The target was a CENP-V/GFA domain-containing protein from bacteria, with the sequence: MIERVATCRCGQLTATCRGEPVRVSVCHCLACQKRTGSAFGAQARWADDNVALSGNAKEWARTADSGNRITYRFCPECGSTVTYTIENWPGVTALPYGAFAGTDMPAPGFSVYDDRRHPWVDILGDDVKRSTSEGARKQPSLDLLGKKD

The starting design was a 94-residue minibinder: QEVLSEKELIVFFVKAIQKLKDVLAEYENNKKAKRKVVKKIYKKAKAISGSFSDKFTKKFFKKIKKALKKGDKKSIKELISFIEDALEEMGYSV

In silico complex, binder last:
Amino acid sequence: MIERVATCRCGQLTATCRGEPVRVSVCHCLACQKRTGSAFGAQARWADDNVALSGNAKEWARTADSGNRITYRFCPECGSTVTYTIENWPGVTALPYGAFAGTDMPAPGFSVYDDRRHPWVDILGDDVKRSTSEGARKQPSLDLLGKKD
Amino acid sequence: QEVLSEKELIVFFVKAIQKLKDVLAEYENNKKAKRKVVKKIYKKAKAISGSFSDKFTKKFFKKIKKALKKGDKKSIKELISFIEDALEEMGYSV
């Protein structure tokens, strides 16, 4: 089983991620652009059981525009965020794609908020699932869950 | 059969995707491992099928059985995509 290690800038805070990521995505929303200071956000997700933190982390939490709580774990020595969790994604840990710099991370399979994408940015791949700000399903579907009737 | 909470169901789908992606990453090196992974997903999905609607159950097991029978990269990728779509239908994206 392959392992990939996300690290902060100074190296003291690490997250060892076992196996392949569940999801690698790019988010073009304005909040992700502002949060990262980049043209878009990029992140990978693993199941919680497959992520092991080592080193000293501090937590910081905020409420996103969506109303979801986001909890970040960052290195207090260098300021780099290494993991975060989002309230509406239970059981998974998200990691900034850039924390894996220098490793063989897979390319994104999702490009979301594409209506906010800078015109000079193109996320390549025929298999990439693309959506806009209006494309995400926001409610449980009775078609998926057990019937009540 | 067992009925999972929404959180537990999400964890099941997440772990299934992760294991199927591991199979694809190692496909040429361990083709037998793919059958074991898909079979485990089949057994767990059957045990928790009370969590699904009849319509979803029909579609999901069709994808699982195809992956179990064929075991090629295409059928495994289709199963992954189906589970990803299920997560998005539950409101889990990004």

At the outset, the binder's first helix lay across target Val22, Ala47, Pro90 and Val92, with polar contacts to Glu20, Asp49 and Asn50 alongside. Its fourth helix met target Phe110 and Lys129, and its tail reached target Arg45, Asn88 and Trp89. Nothing was measured in the laboratory: all structures and effects were computed. Each variant was made from, and compared with, the best design so far, termed the reference.

## Variant 1: positions 93 and 94

With Ser93 to Gly and Val94 to Gln, predicted affinity rose relative to the starting design. The binder's backbone at position 94 kept its hydrogen bond to target Arg45 and added one to target Ser25, while position 93 remained peripheral. Glycine's flexibility may have helped the tail settle, although neither substitution was tested alone. Both were carried forward.

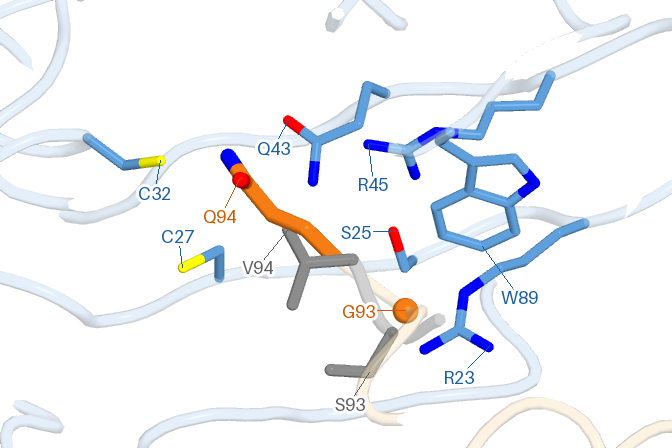
Ser93 to Gly and Val94 to Gln, old side chains gray and new orange, with target residues including Ser25 and Arg45 in blue. Throughout, dashed lines are the polar contacts of just the one model drawn; the description keeps to bonds found in a majority of the models.

## Variant 2: positions 17 and 26

Against the new reference, Ile17 to Tyr with Glu26 to Arg was predicted to be far worse. Ile17 had rested against target Val22, and Glu26 had hydrogen-bonded to the backbone of target Met1. The variant could not be placed reliably on the target, so its contacts offered no explanation.

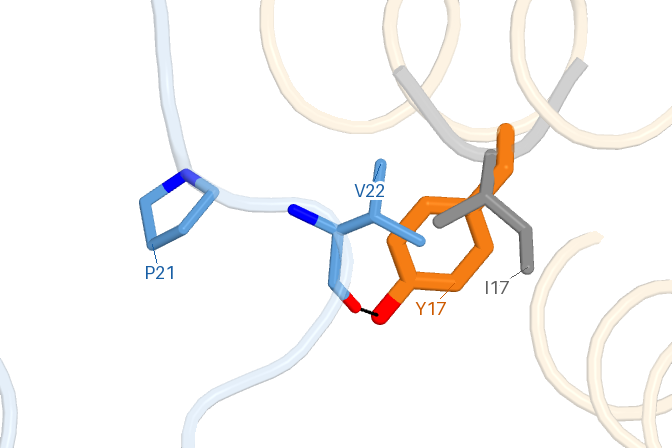
Ile17 to Tyr, with target Pro21 and Val22.

## Variant 3: positions 28 and 88

The binder with Glu28 to Pro and Glu88 to Ile was predicted to outbind the reference. Loop position 28 made no stable contact in either form. In the fourth helix, position 88 exchanged salt bridges to target Arg23 and Arg137 for packing against target Phe110, while binder Tyr92 gained hydrogen bonds to target Arg23 and Asn88. Covering an aromatic ring may have been worth more than the ion pairs, though proline could also have stiffened its loop. This variant became the reference.

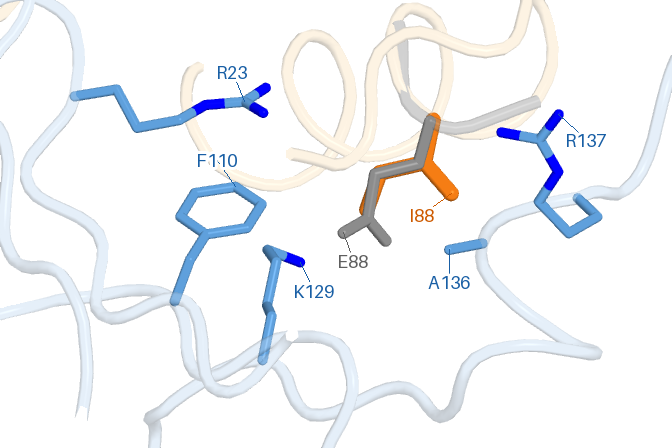
Glu88 to Ile, with target Arg23, Phe110 and Arg137.

## Variant 4: positions 6 and 22

For Glu6 to Tyr with Asp22 to His, predicted affinity fell sharply. Position 6 stayed out of steady contact. Asp22 had accepted a hydrogen bond from the backbone of target Glu20, whereas histidine leaned against target Met1. Losing that bond, along with those of binder Tyr92, plausibly contributed.

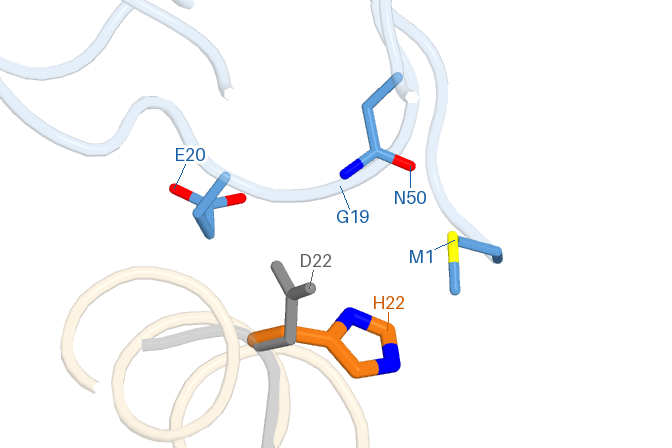
Asp22 to His, with target Met1 and Glu20.

## Variant 5: positions 51 and 89

Compared with the reference, Ser51 to Tyr with Glu89 to Tyr was computed to be worse. Position 51 remained marginal. Glu89 had only grazed target Leu144, but tyrosine lay against target Gln139, Leu142, Asp143 and Leu144 and hydrogen-bonded to the Leu142 backbone. Binder Gln94 meanwhile lost its packing against target Val112, so the broader contact came with no net benefit.

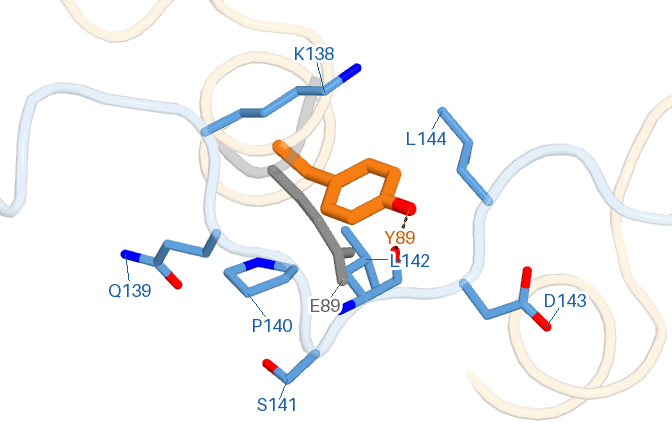
Glu89 to Tyr, with the target segment from Lys138 to Leu144.

## Variant 6: positions 15 and 84

The binder with Lys15 to Arg and Glu84 to Phe was predicted to underperform the reference severely. Arginine preserved the salt bridge to target Asp49. Glu84 had lain against target Phe110 and Lys129; phenylalanine kept the former but left the latter for target Val22 and Arg23. Binder Ile88 lost its hold on target Phe110, suggesting that the new ring displaced it.

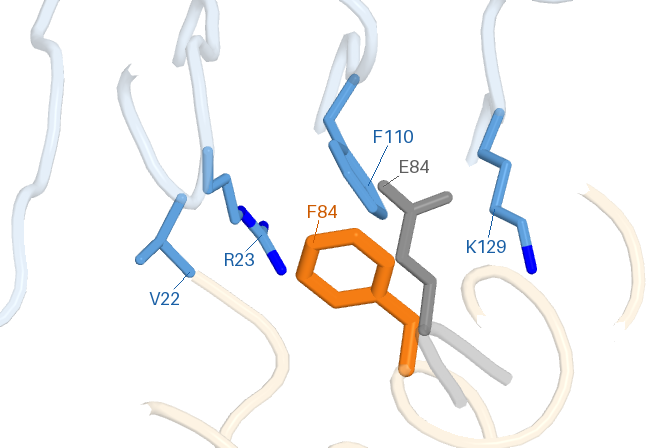
Glu84 to Phe, with target Val22, Arg23, Phe110 and Lys129.

## Variant 7: positions 51 and 87

With Ser51 to Ala and Leu87 to Ile, modelled affinity fell. Position 51, previously just brushing target Leu145, formed a main-chain hydrogen bond with target Gly146, and position 87 stayed at the fringe. Binder Gln94 regained a bond to target Ser25 but lost packing against target Val112 and Tyr113, perhaps an unfavorable exchange.

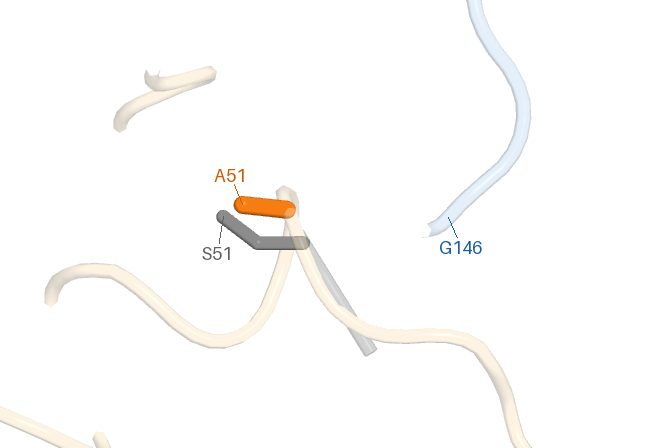
Ser51 to Ala, with target Gly146.

## Variant 8: positions 84 and 90

Set against the reference, Glu84 to Asp with Met90 to Ile was predicted to be far worse. Aspartate retained the glutamate's contacts and added a salt bridge to target Arg23, while position 90 went from no stable contact to packing against target Leu144. The cost may have lain elsewhere, since binder Lys15 lost its salt bridge and binder Tyr92 parted from target Asn88.

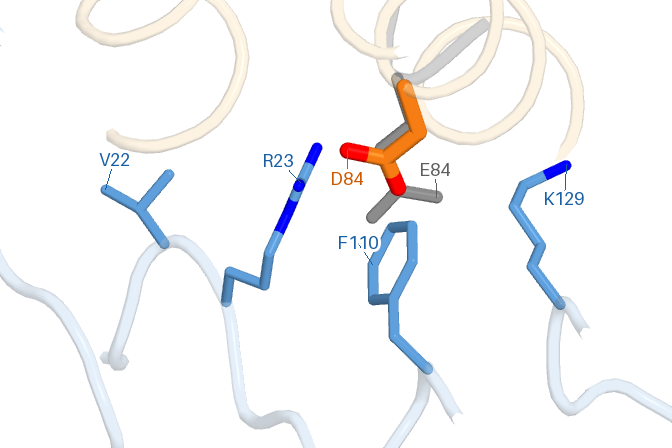
Glu84 to Asp, with target Arg23, Phe110 and Lys129.

## Variant 9: positions 15 and 84

The binder with Lys15 to Glu and Glu84 to Leu fell far short of the reference in predicted binding. Charge reversal removed the salt bridge to target Asp49, which would be expected to repel another carboxylate. Leucine, like phenylalanine, traded target Lys129 for Arg23. In the first helix, binder Val14, Gln18 and Asp22 also lost interactions.

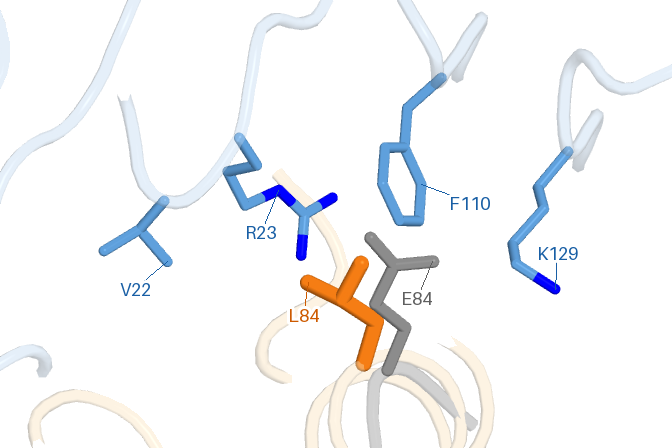
Glu84 to Leu, with target Arg23, Phe110 and Lys129.

## Variant 10: positions 9 and 22

For Leu9 to Phe with Asp22 to Glu, computed affinity dropped steeply. Phenylalanine made fuller contact with target Leu145 than leucine had, but glutamate failed to keep the hydrogen bond to the backbone of target Glu20. As histidine had also lost this bond, it probably depended on a short hydrogen-bond acceptor, with charge alone insufficient.

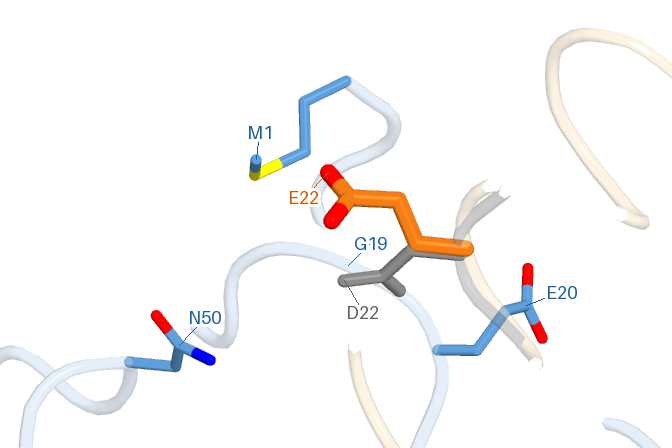
Asp22 to Glu, with target Met1 and Glu20.

## Variant 11: positions 84 and 90

Relative to the reference, Glu84 to Phe with Met90 to Arg was modelled as far worse. Phenylalanine again left target Lys129 for Val22 and Arg23, and arginine merely skimmed target Asn88. The binder shifted, separating its Val14 from target Val22 and breaking the hydrogen bond from its Gln18 to target Asn50. Bulk at position 84 was again a possible cause.

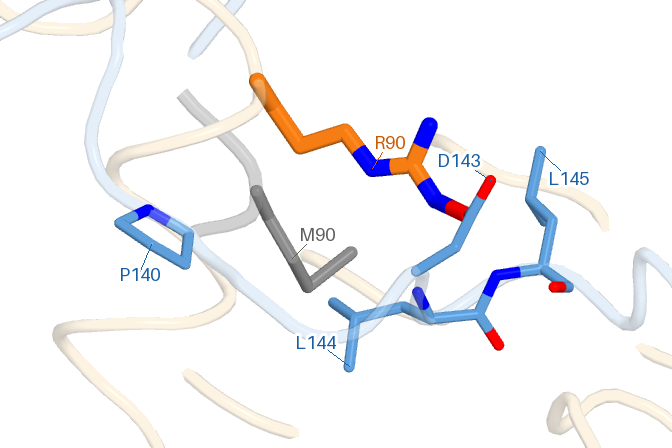
Met90 to Arg, with target Pro140, Asp143 and Leu144.

## Variant 12: positions 52 and 91

The binder with Phe52 to Tyr and Gly91 to Ala was predicted to bind far less well than the reference. Neither residue at position 52 engaged the target steadily. Alanine added contact with target Tyr113, but the binder moved and lost its polar links to target Asp49 and Asn50. Glycine may have permitted a close approach or loop conformation that a methyl group hindered.

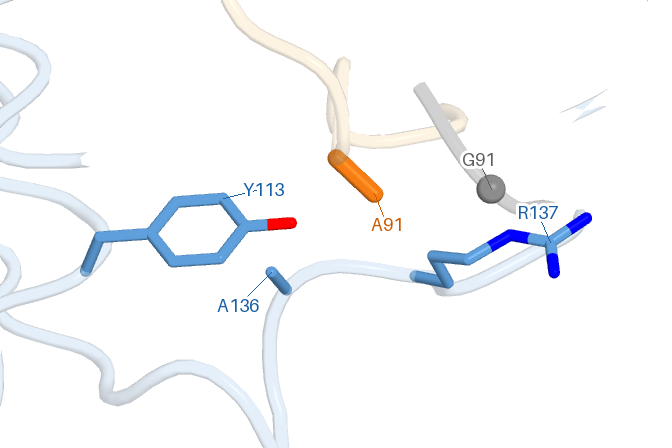
Gly91 to Ala, with target Tyr113, Ala136 and Arg137, and the old binder superimposed on the new pose.

## Variant 13: positions 18 and 89

With Gln18 to Lys and Glu89 to Asp, predicted affinity declined. Gln18 had rested on target Val22 while hydrogen-bonding to target Asn50 and the Glu20 backbone; lysine only packed against Asn50. An amide can both donate and accept hydrogen bonds, whereas lysine's charged group can only donate. Position 89 stayed peripheral, and binder Lys15 lost its salt bridge.

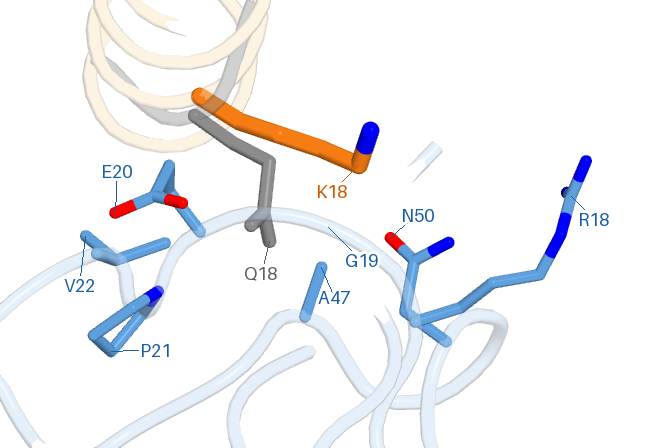
Gln18 to Lys, with target Glu20, Val22 and Asn50.

## Variant 14: positions 21 and 26

Against the reference, Lys21 to Thr with Glu26 to Gln was computed to be far worse. Threonine still met target Glu20 but was apparently too short to reproduce lysine's hydrogen bond to the backbone of target Val22. Glutamine lost the bond to the backbone of target Met1, so either substitution could have been responsible.

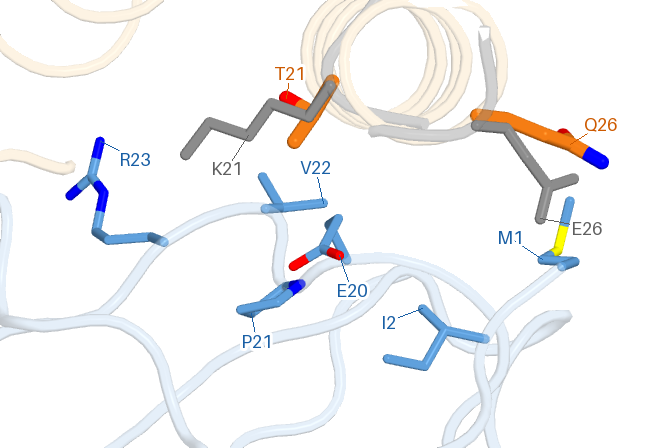
Lys21 to Thr and Glu26 to Gln, with target Met1, Glu20 and Val22.

## Variant 15: positions 18 and 89

The binder with Gln18 to Arg and Glu89 to Asn was predicted to trail the reference by a wide margin. Arginine kept the hydrogen bond to target Asn50 but abandoned target Glu20 and Val22 for Met1, while asparagine gained packing against target Gln139 and Leu144. Binder Lys15 again lost its salt bridge, suggesting interference from a positive charge one helical turn away.

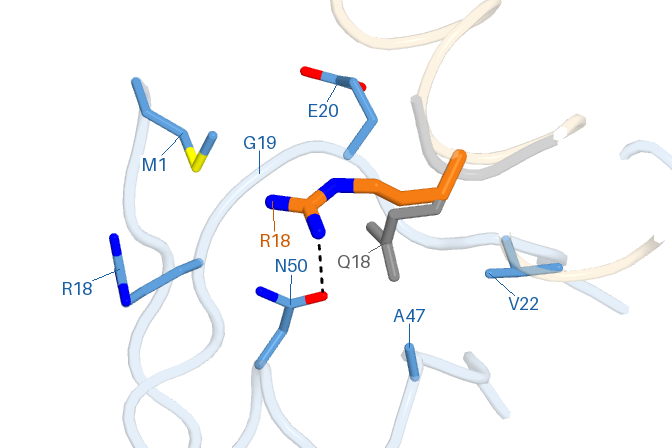
Gln18 to Arg, with target Met1, Glu20, Val22 and Asn50.

## The resulting design and the target's preferences

Variant 3 was the best design overall, with far better predicted binding than the start. It carried Glu28 to Pro, Glu88 to Ile, Ser93 to Gly and Val94 to Gln: QEVLSEKELIVFFVKAIQKLKDVLAEYPNNKKAKRKVVKKIYKKAKAISGSFSDKFTKKFFKKIKKALKKGDKKSIKELISFIEDALIEMGYGQ

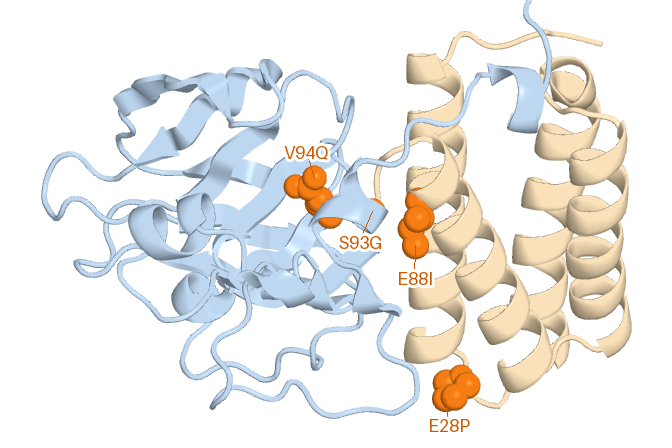
The final complex, with the target pale blue, the binder pale orange and side chains differing from the start as orange spheres.

Because substitutions came in pairs, preferences at single positions remained inferences. In the binder's first helix, the predictions favored aliphatic Ile10, Val14 and Ile17 over the patch formed by target Pro90, Val92, Ala47 and Val22. Around it they favored a positive charge at binder position 15 for target Asp49, an amide at 18 for target Asn50, and Lys21, Asp22 and Glu26 to bond with the target backbone.

In the fourth helix, they favored hydrophobic Ile88 on target Phe110, with Ser81, Glu84 and Asp85 beside target Lys129. The preferred tail combined glycines at 91 and 93, aromatic Tyr92 against target Asn88 and Trp89, and Gln94 against target Val112 and Tyr113. The predictions argued against replacing binder Glu84 or Asp22, even conservatively, against a positive charge at position 18, and against gaining contact around target Leu144 at the expense of the first helix or the tail.